Fitting a nanobody to a dihydrodipicolinate synthase family protein

How does a binder grip a surface that offers so little to hold? This site, on a dihydrodipicolinate synthase family protein from the FCB group of bacteria, mixed small alanines and glycines with long, charged side chains. A nanobody had to get close to the former while accommodating the latter.

The target sequence was: MTGAVRELAREVHGHGKPISAAVFPTPAIARRLVRQAWDEWPLDRVFPMLYHSFYLEDIPWIGDGVRAGAAALGSTPLNAGLYLPALDPPRLGAAITTAREAGADGVSLFEMHGLTDDHLVALRDALG

The starting nanobody was: QVQLVESGGGLVQAGGSLRLSCAASGFTSRIVIMGWYRQAPGKEREFVAAIHVKGGSTYYADSVKGRFTISRDNAKNTVYLQMNSLKPEDTAVYYCAVKRRNSPGGFENPVYWGQGTQVTVSS

Every structure and binding outcome here came from computation, not experiment. Numbering runs sequentially along each chain rather than following an antibody scheme. All mutations were in the nanobody, and each candidate was built from the current lead and compared with it.

1. We began with Y59W in CDR2, where tyrosine rested against Ala71 in a target helix. The modelled interaction got much weaker, and the starting design remained the current lead. The candidate had no reliable binding pose; perhaps the larger ring fitted poorly among its neighbours as they then stood.

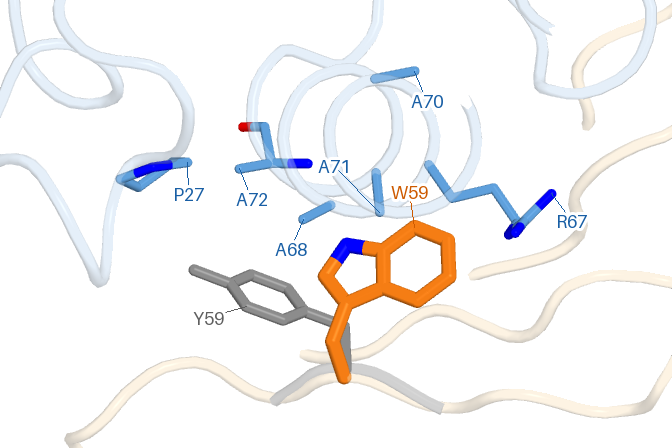
Y59W is overlaid on the starting pose near target Arg67, Ala68 and Ala71, with the old side chain gray, the new one orange and target residues blue. Only one of the repeated predictions is pictured each time, with dashes for its possible hydrogen bonds; the description keeps to bonds found in a majority of the models.

2. This candidate paired V32I in CDR1 with P104S in CDR3. Val32 only grazed target Glu101, Ala102 and Gly103, while Pro104 brushed target Arg100. The pair was predicted to stabilize the complex, and both mutations were kept. Ile32 settled against target Gly103, and Ser104 made no lasting contact. Elsewhere, binder Glu108 gained a salt bridge to target Arg45, and the backbone of binder Asn109 hydrogen-bonded to target Asp105. An extra carbon may have filled a gap, or losing proline may have let CDR3 relax, but neither mutation could be credited alone.

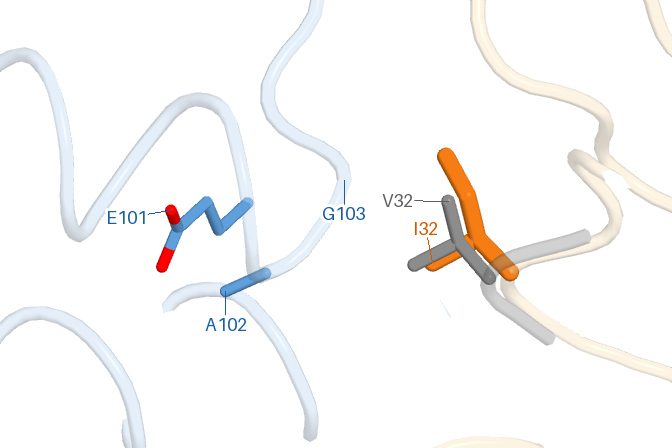
V32I is shown beside target Glu101, Ala102 and Gly103.

3. Y59W was tried again in the new lead, where Tyr59 touched target Arg67, Ala68 and Ala71. It was predicted to be strongly deleterious and was dropped. Again no dependable pose emerged, suggesting that the changes in the other loops had not helped accommodate tryptophan.

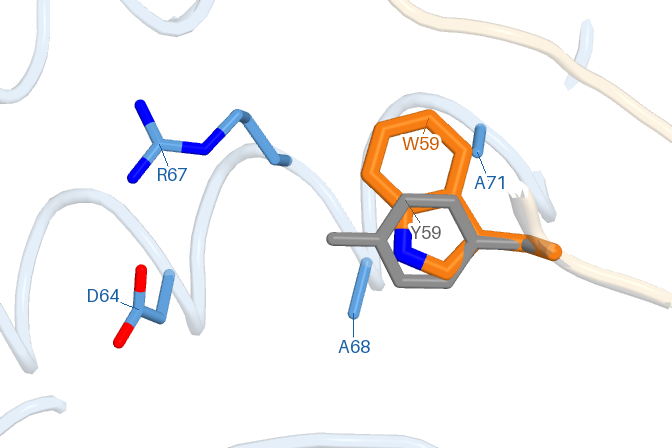
Y59W is overlaid on the lead's pose beside target Asp64, Arg67, Ala68 and Ala71.

4. I33D put a carboxylate in CDR1, where isoleucine lay against target Ala70. This was predicted to destabilize the complex severely, so Ile33 stayed. The candidate could not be placed with confidence. Burying a charge against an alanine methyl group would probably cost hydration and return little.

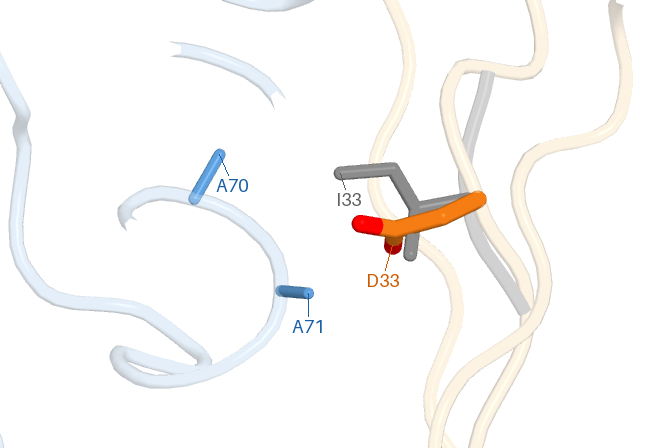
I33D is overlaid on the lead's pose next to target Ala70 and Ala71.

5. Next door, I32F replaced the isoleucine that met Gly103 in a target loop. The modelled interaction became far weaker, and the lead was unchanged. No trustworthy pose was found. Glycine leaves backbone exposed, and a rigid ring may have been too bulky to lie close against it here.

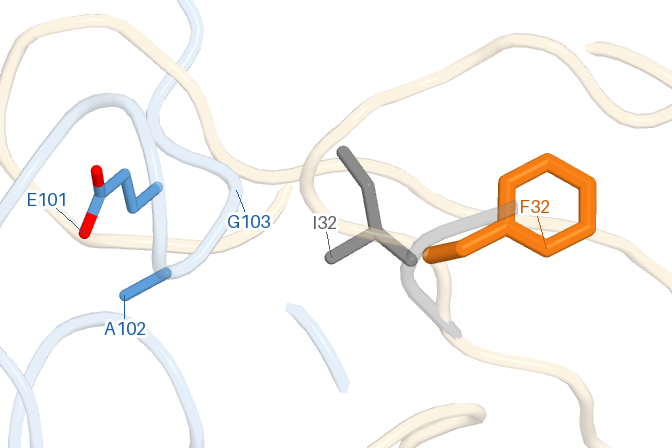
I32F is overlaid on the lead's pose by target Glu101, Ala102 and Gly103.

6. I33D then appeared with E108P in CDR3. Ile33 touched target Ala70, while Glu108 formed a salt bridge with target Arg45 and lay against target Asp105. The combination was predicted to be highly damaging and was set aside, having produced no convincing pose. Proline removed a charge and restricted the backbone, but I33D alone had already done great harm, so proline's share was unknown.

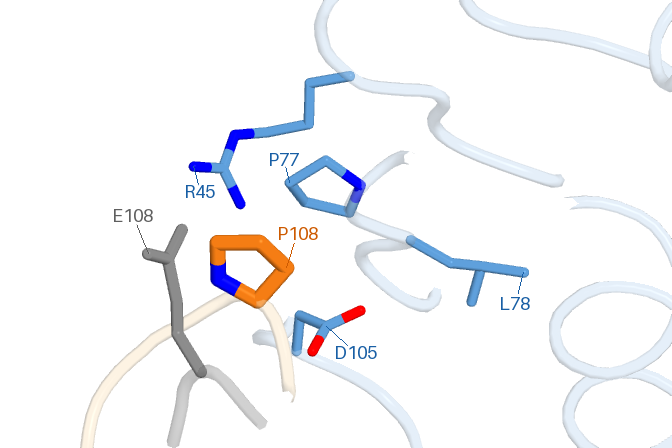
E108P is overlaid on the lead's pose near target Arg45, Pro77 and Asp105.

7. Y59L exchanged the ring lying across target Arg67, Ala68 and Ala71 for a branched aliphatic chain. A large destabilization was predicted, and tyrosine was retained. There was no reliable pose to inspect, but leucine may have lacked the broad, flat face needed to cover this stretch of helix.

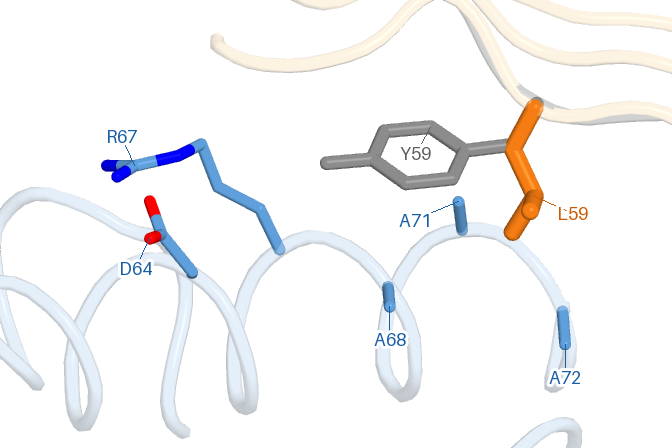
Y59L is overlaid on the lead's pose alongside target Arg67, Ala68 and Ala71.

8. Two CDR3 mutations, R101K and N109R, came together. Binder Arg101 hydrogen-bonded to the backbone of target Glu101. Binder Asn109 bonded to the backbone of target Ala104 and, through its own backbone, to target Asp105. The modelled interaction weakened sharply, and neither mutation was kept. With no credible pose, the cause stayed uncertain, though both changes altered the reach of side chains that bonded to target backbone.

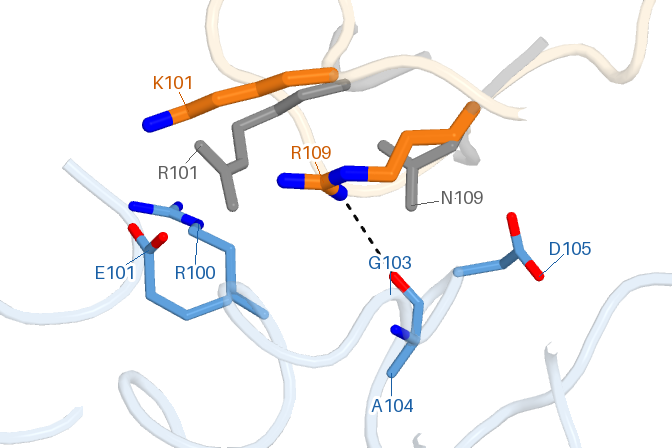
N109R and R101K are shown with target Arg100, Glu101, Ala104 and Asp105.

9. N109Y changed only the asparagine that bonded to target Ala104 and Asp105. It was predicted to be very deleterious, so Asn109 remained. This candidate also lacked a dependable pose. A short amide probably suited the close approach to target backbone better than a long phenol did.

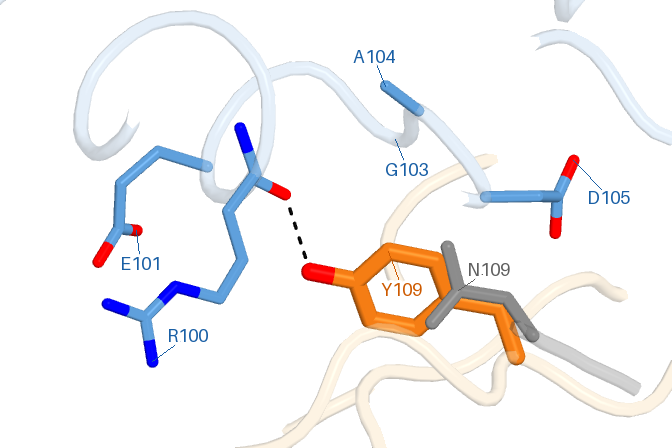
N109Y is shown near target Gly103, Ala104 and Asp105.

10. This candidate combined H52F, G55E and Y59W in CDR2. His52 touched target Arg67 and hydrogen-bonded to its backbone, Gly55 had no regular partner, and Tyr59 covered target Arg67, Ala68 and Ala71. The trio was predicted to be beneficial, and the candidate became the current lead. Phe52 contacted target Arg67 and Ala71, Glu55 formed a salt bridge with that arginine, and Trp59 lay against it and target Ala68. Binder Tyr37 lost its hydrogen bond to the backbone of target Gly74. Tryptophan, twice damaging alone, was thus accommodated, possibly because its new neighbours changed how CDR2 sat around the arginine. The individual contributions could not be separated.

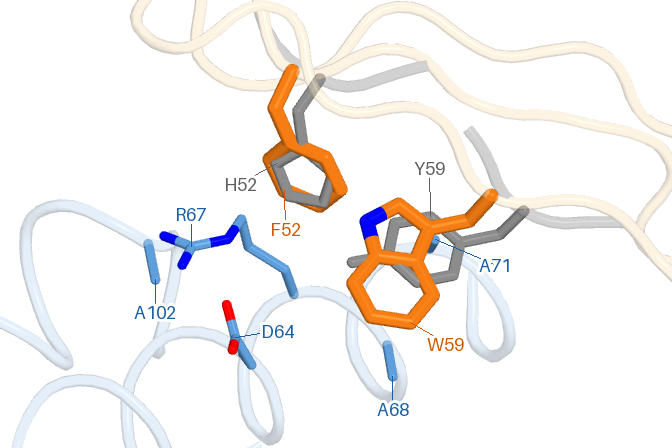
Y59W and H52F are shown with target Arg67, Ala68 and Ala71.

11. I33F brought a ring to the CDR1 position that touched target Ala70. The modelled interaction got stronger, and the mutation was carried forward. Phe33 reached both Ala70 and Ala71 on the target, although binder Ala50 lost contact with the latter and binder Glu108 sat near the like charge of target Asp105. Wider nonpolar coverage of the two alanines probably outweighed those costs.

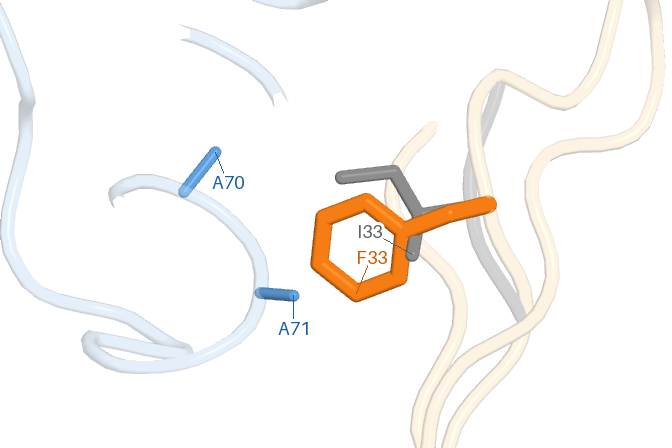
I33F is shown against target Ala70 and Ala71.

12. F52G removed the side chain resting on target Arg67 and Ala71. The change was predicted to destabilize the complex greatly, and Phe52 stayed. Gly52 made no persistent contact, and a new backbone hydrogen bond from binder Gly106 to target Arg100 did not compensate. Lost packing, perhaps with a looser CDR2, was the likely cause.

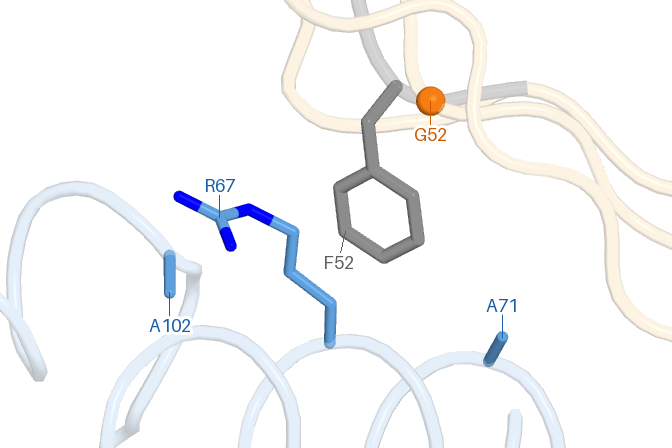
F52G is shown near target Arg67, Ala71 and Ala102.

13. I32V and F33I restored the starting CDR1, while E108R reversed a charge in CDR3. Ile32 had touched target Gly103, Phe33 had covered target Ala70 and Ala71, and Glu108 had paired with target Arg45 near target Asp105. Together they were predicted to be severely damaging, and none was kept. Val32 only skimmed the target loop, Ile33 reached just target Ala70, and Arg108 faced the positive target Arg45. Thinner packing and repulsion may both have contributed.

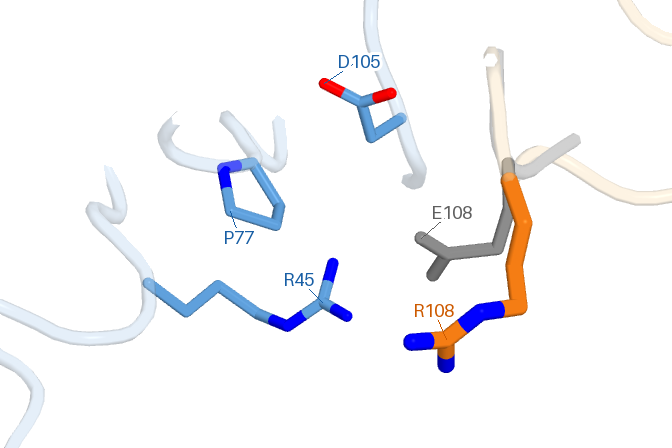
E108R is shown beside target Arg45, Pro77 and Asp105.

14. F52M came with R101L. Binder Phe52 lay on target Arg67 and Ala71, and binder Arg101 leaned on target Glu101. The modelled interaction got far weaker, leaving the lead unchanged. No reliable pose emerged. Flexible methionine may have been a poor substitute for the ring, or leucine a poor neighbour for an acid.

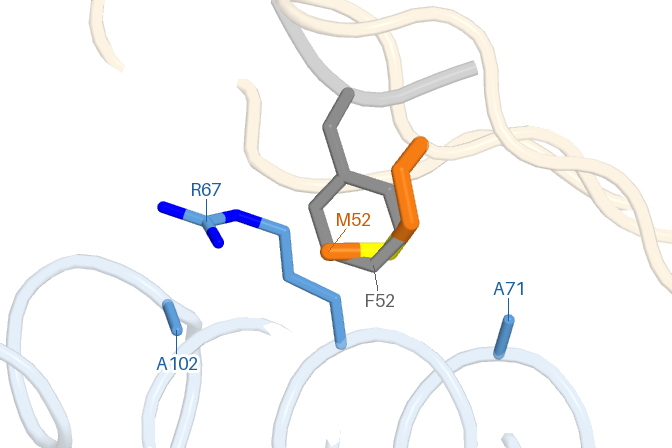
F52M is shown with target Arg67, Ala71 and Ala102.

15. I32Y placed a phenol where isoleucine met target Gly103. It was predicted to be strongly deleterious and was discarded. Tyr32 still touched that glycine, but binder Lys99 traded its hydrogen bond to the backbone of target Gly103 for bonds to the backbone of target Ala70 and Gly74. Binder Phe33 lost target Ala70, and binder Phe52 lost target Ala71. The ring apparently displaced its neighbours, which would also fit the result for I32F.

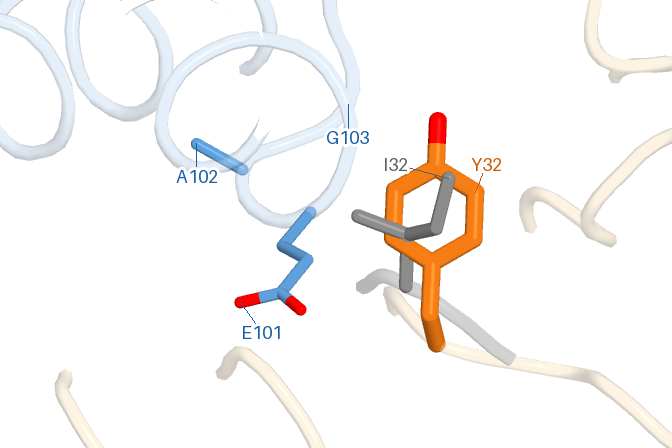
I32Y is shown next to target Glu101, Ala102 and Gly103.

The best design was candidate 11, carrying V32I, I33F, H52F, G55E, Y59W and P104S. Its modelled interaction was far stronger than that of the starting nanobody, although confidence in the predicted interface was only moderate.

Its sequence was: QVQLVESGGGLVQAGGSLRLSCAASGFTSRIIFMGWYRQAPGKEREFVAAIFVKEGSTWYADSVKGRFTISRDNAKNTVYLQMNSLKPEDTAVYYCAVKRRNSSGGFENPVYWGQGTQVTVSS

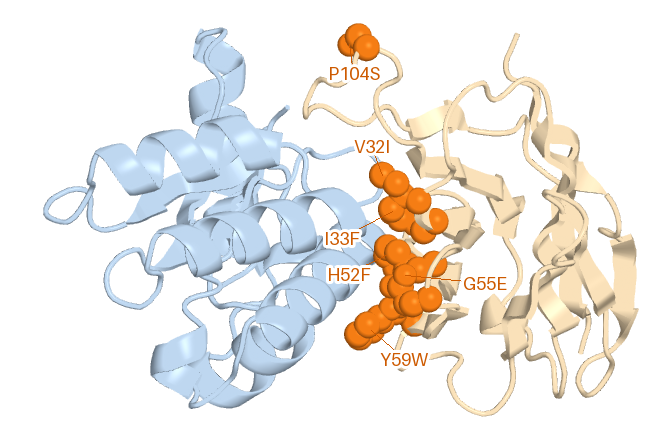
The whole final complex is shown with the target pale blue, the binder pale orange and the side chains that differ from the start as orange spheres.

So what did this target want? The predictions favored aromatic faces at binder positions 33, 52 and 59 over the target helix from Arg67 to Ala71, with binder Glu55 pairing with the arginine and framework Tyr37 and Phe47 alongside. Trp59 was favored only in company with Phe52 and Glu55. Against target Gly103, they preferred an aliphatic isoleucine at binder position 32.

In CDR3, the favored design kept compact Asn109 against target backbone, Glu108 opposite target Arg45 and Arg101 beside target Glu101. Binder Lys99 paired with target Asp105, and binder Phe107 packed broadly against target residues including Arg100, Val107 and Leu127, though neither binder position was varied. The predictions argued against rings at binder position 32, aspartate at 33, glycine at 52, leucine at 59 and bulky side chains at 109, and, less certainly, against a positive charge at 108.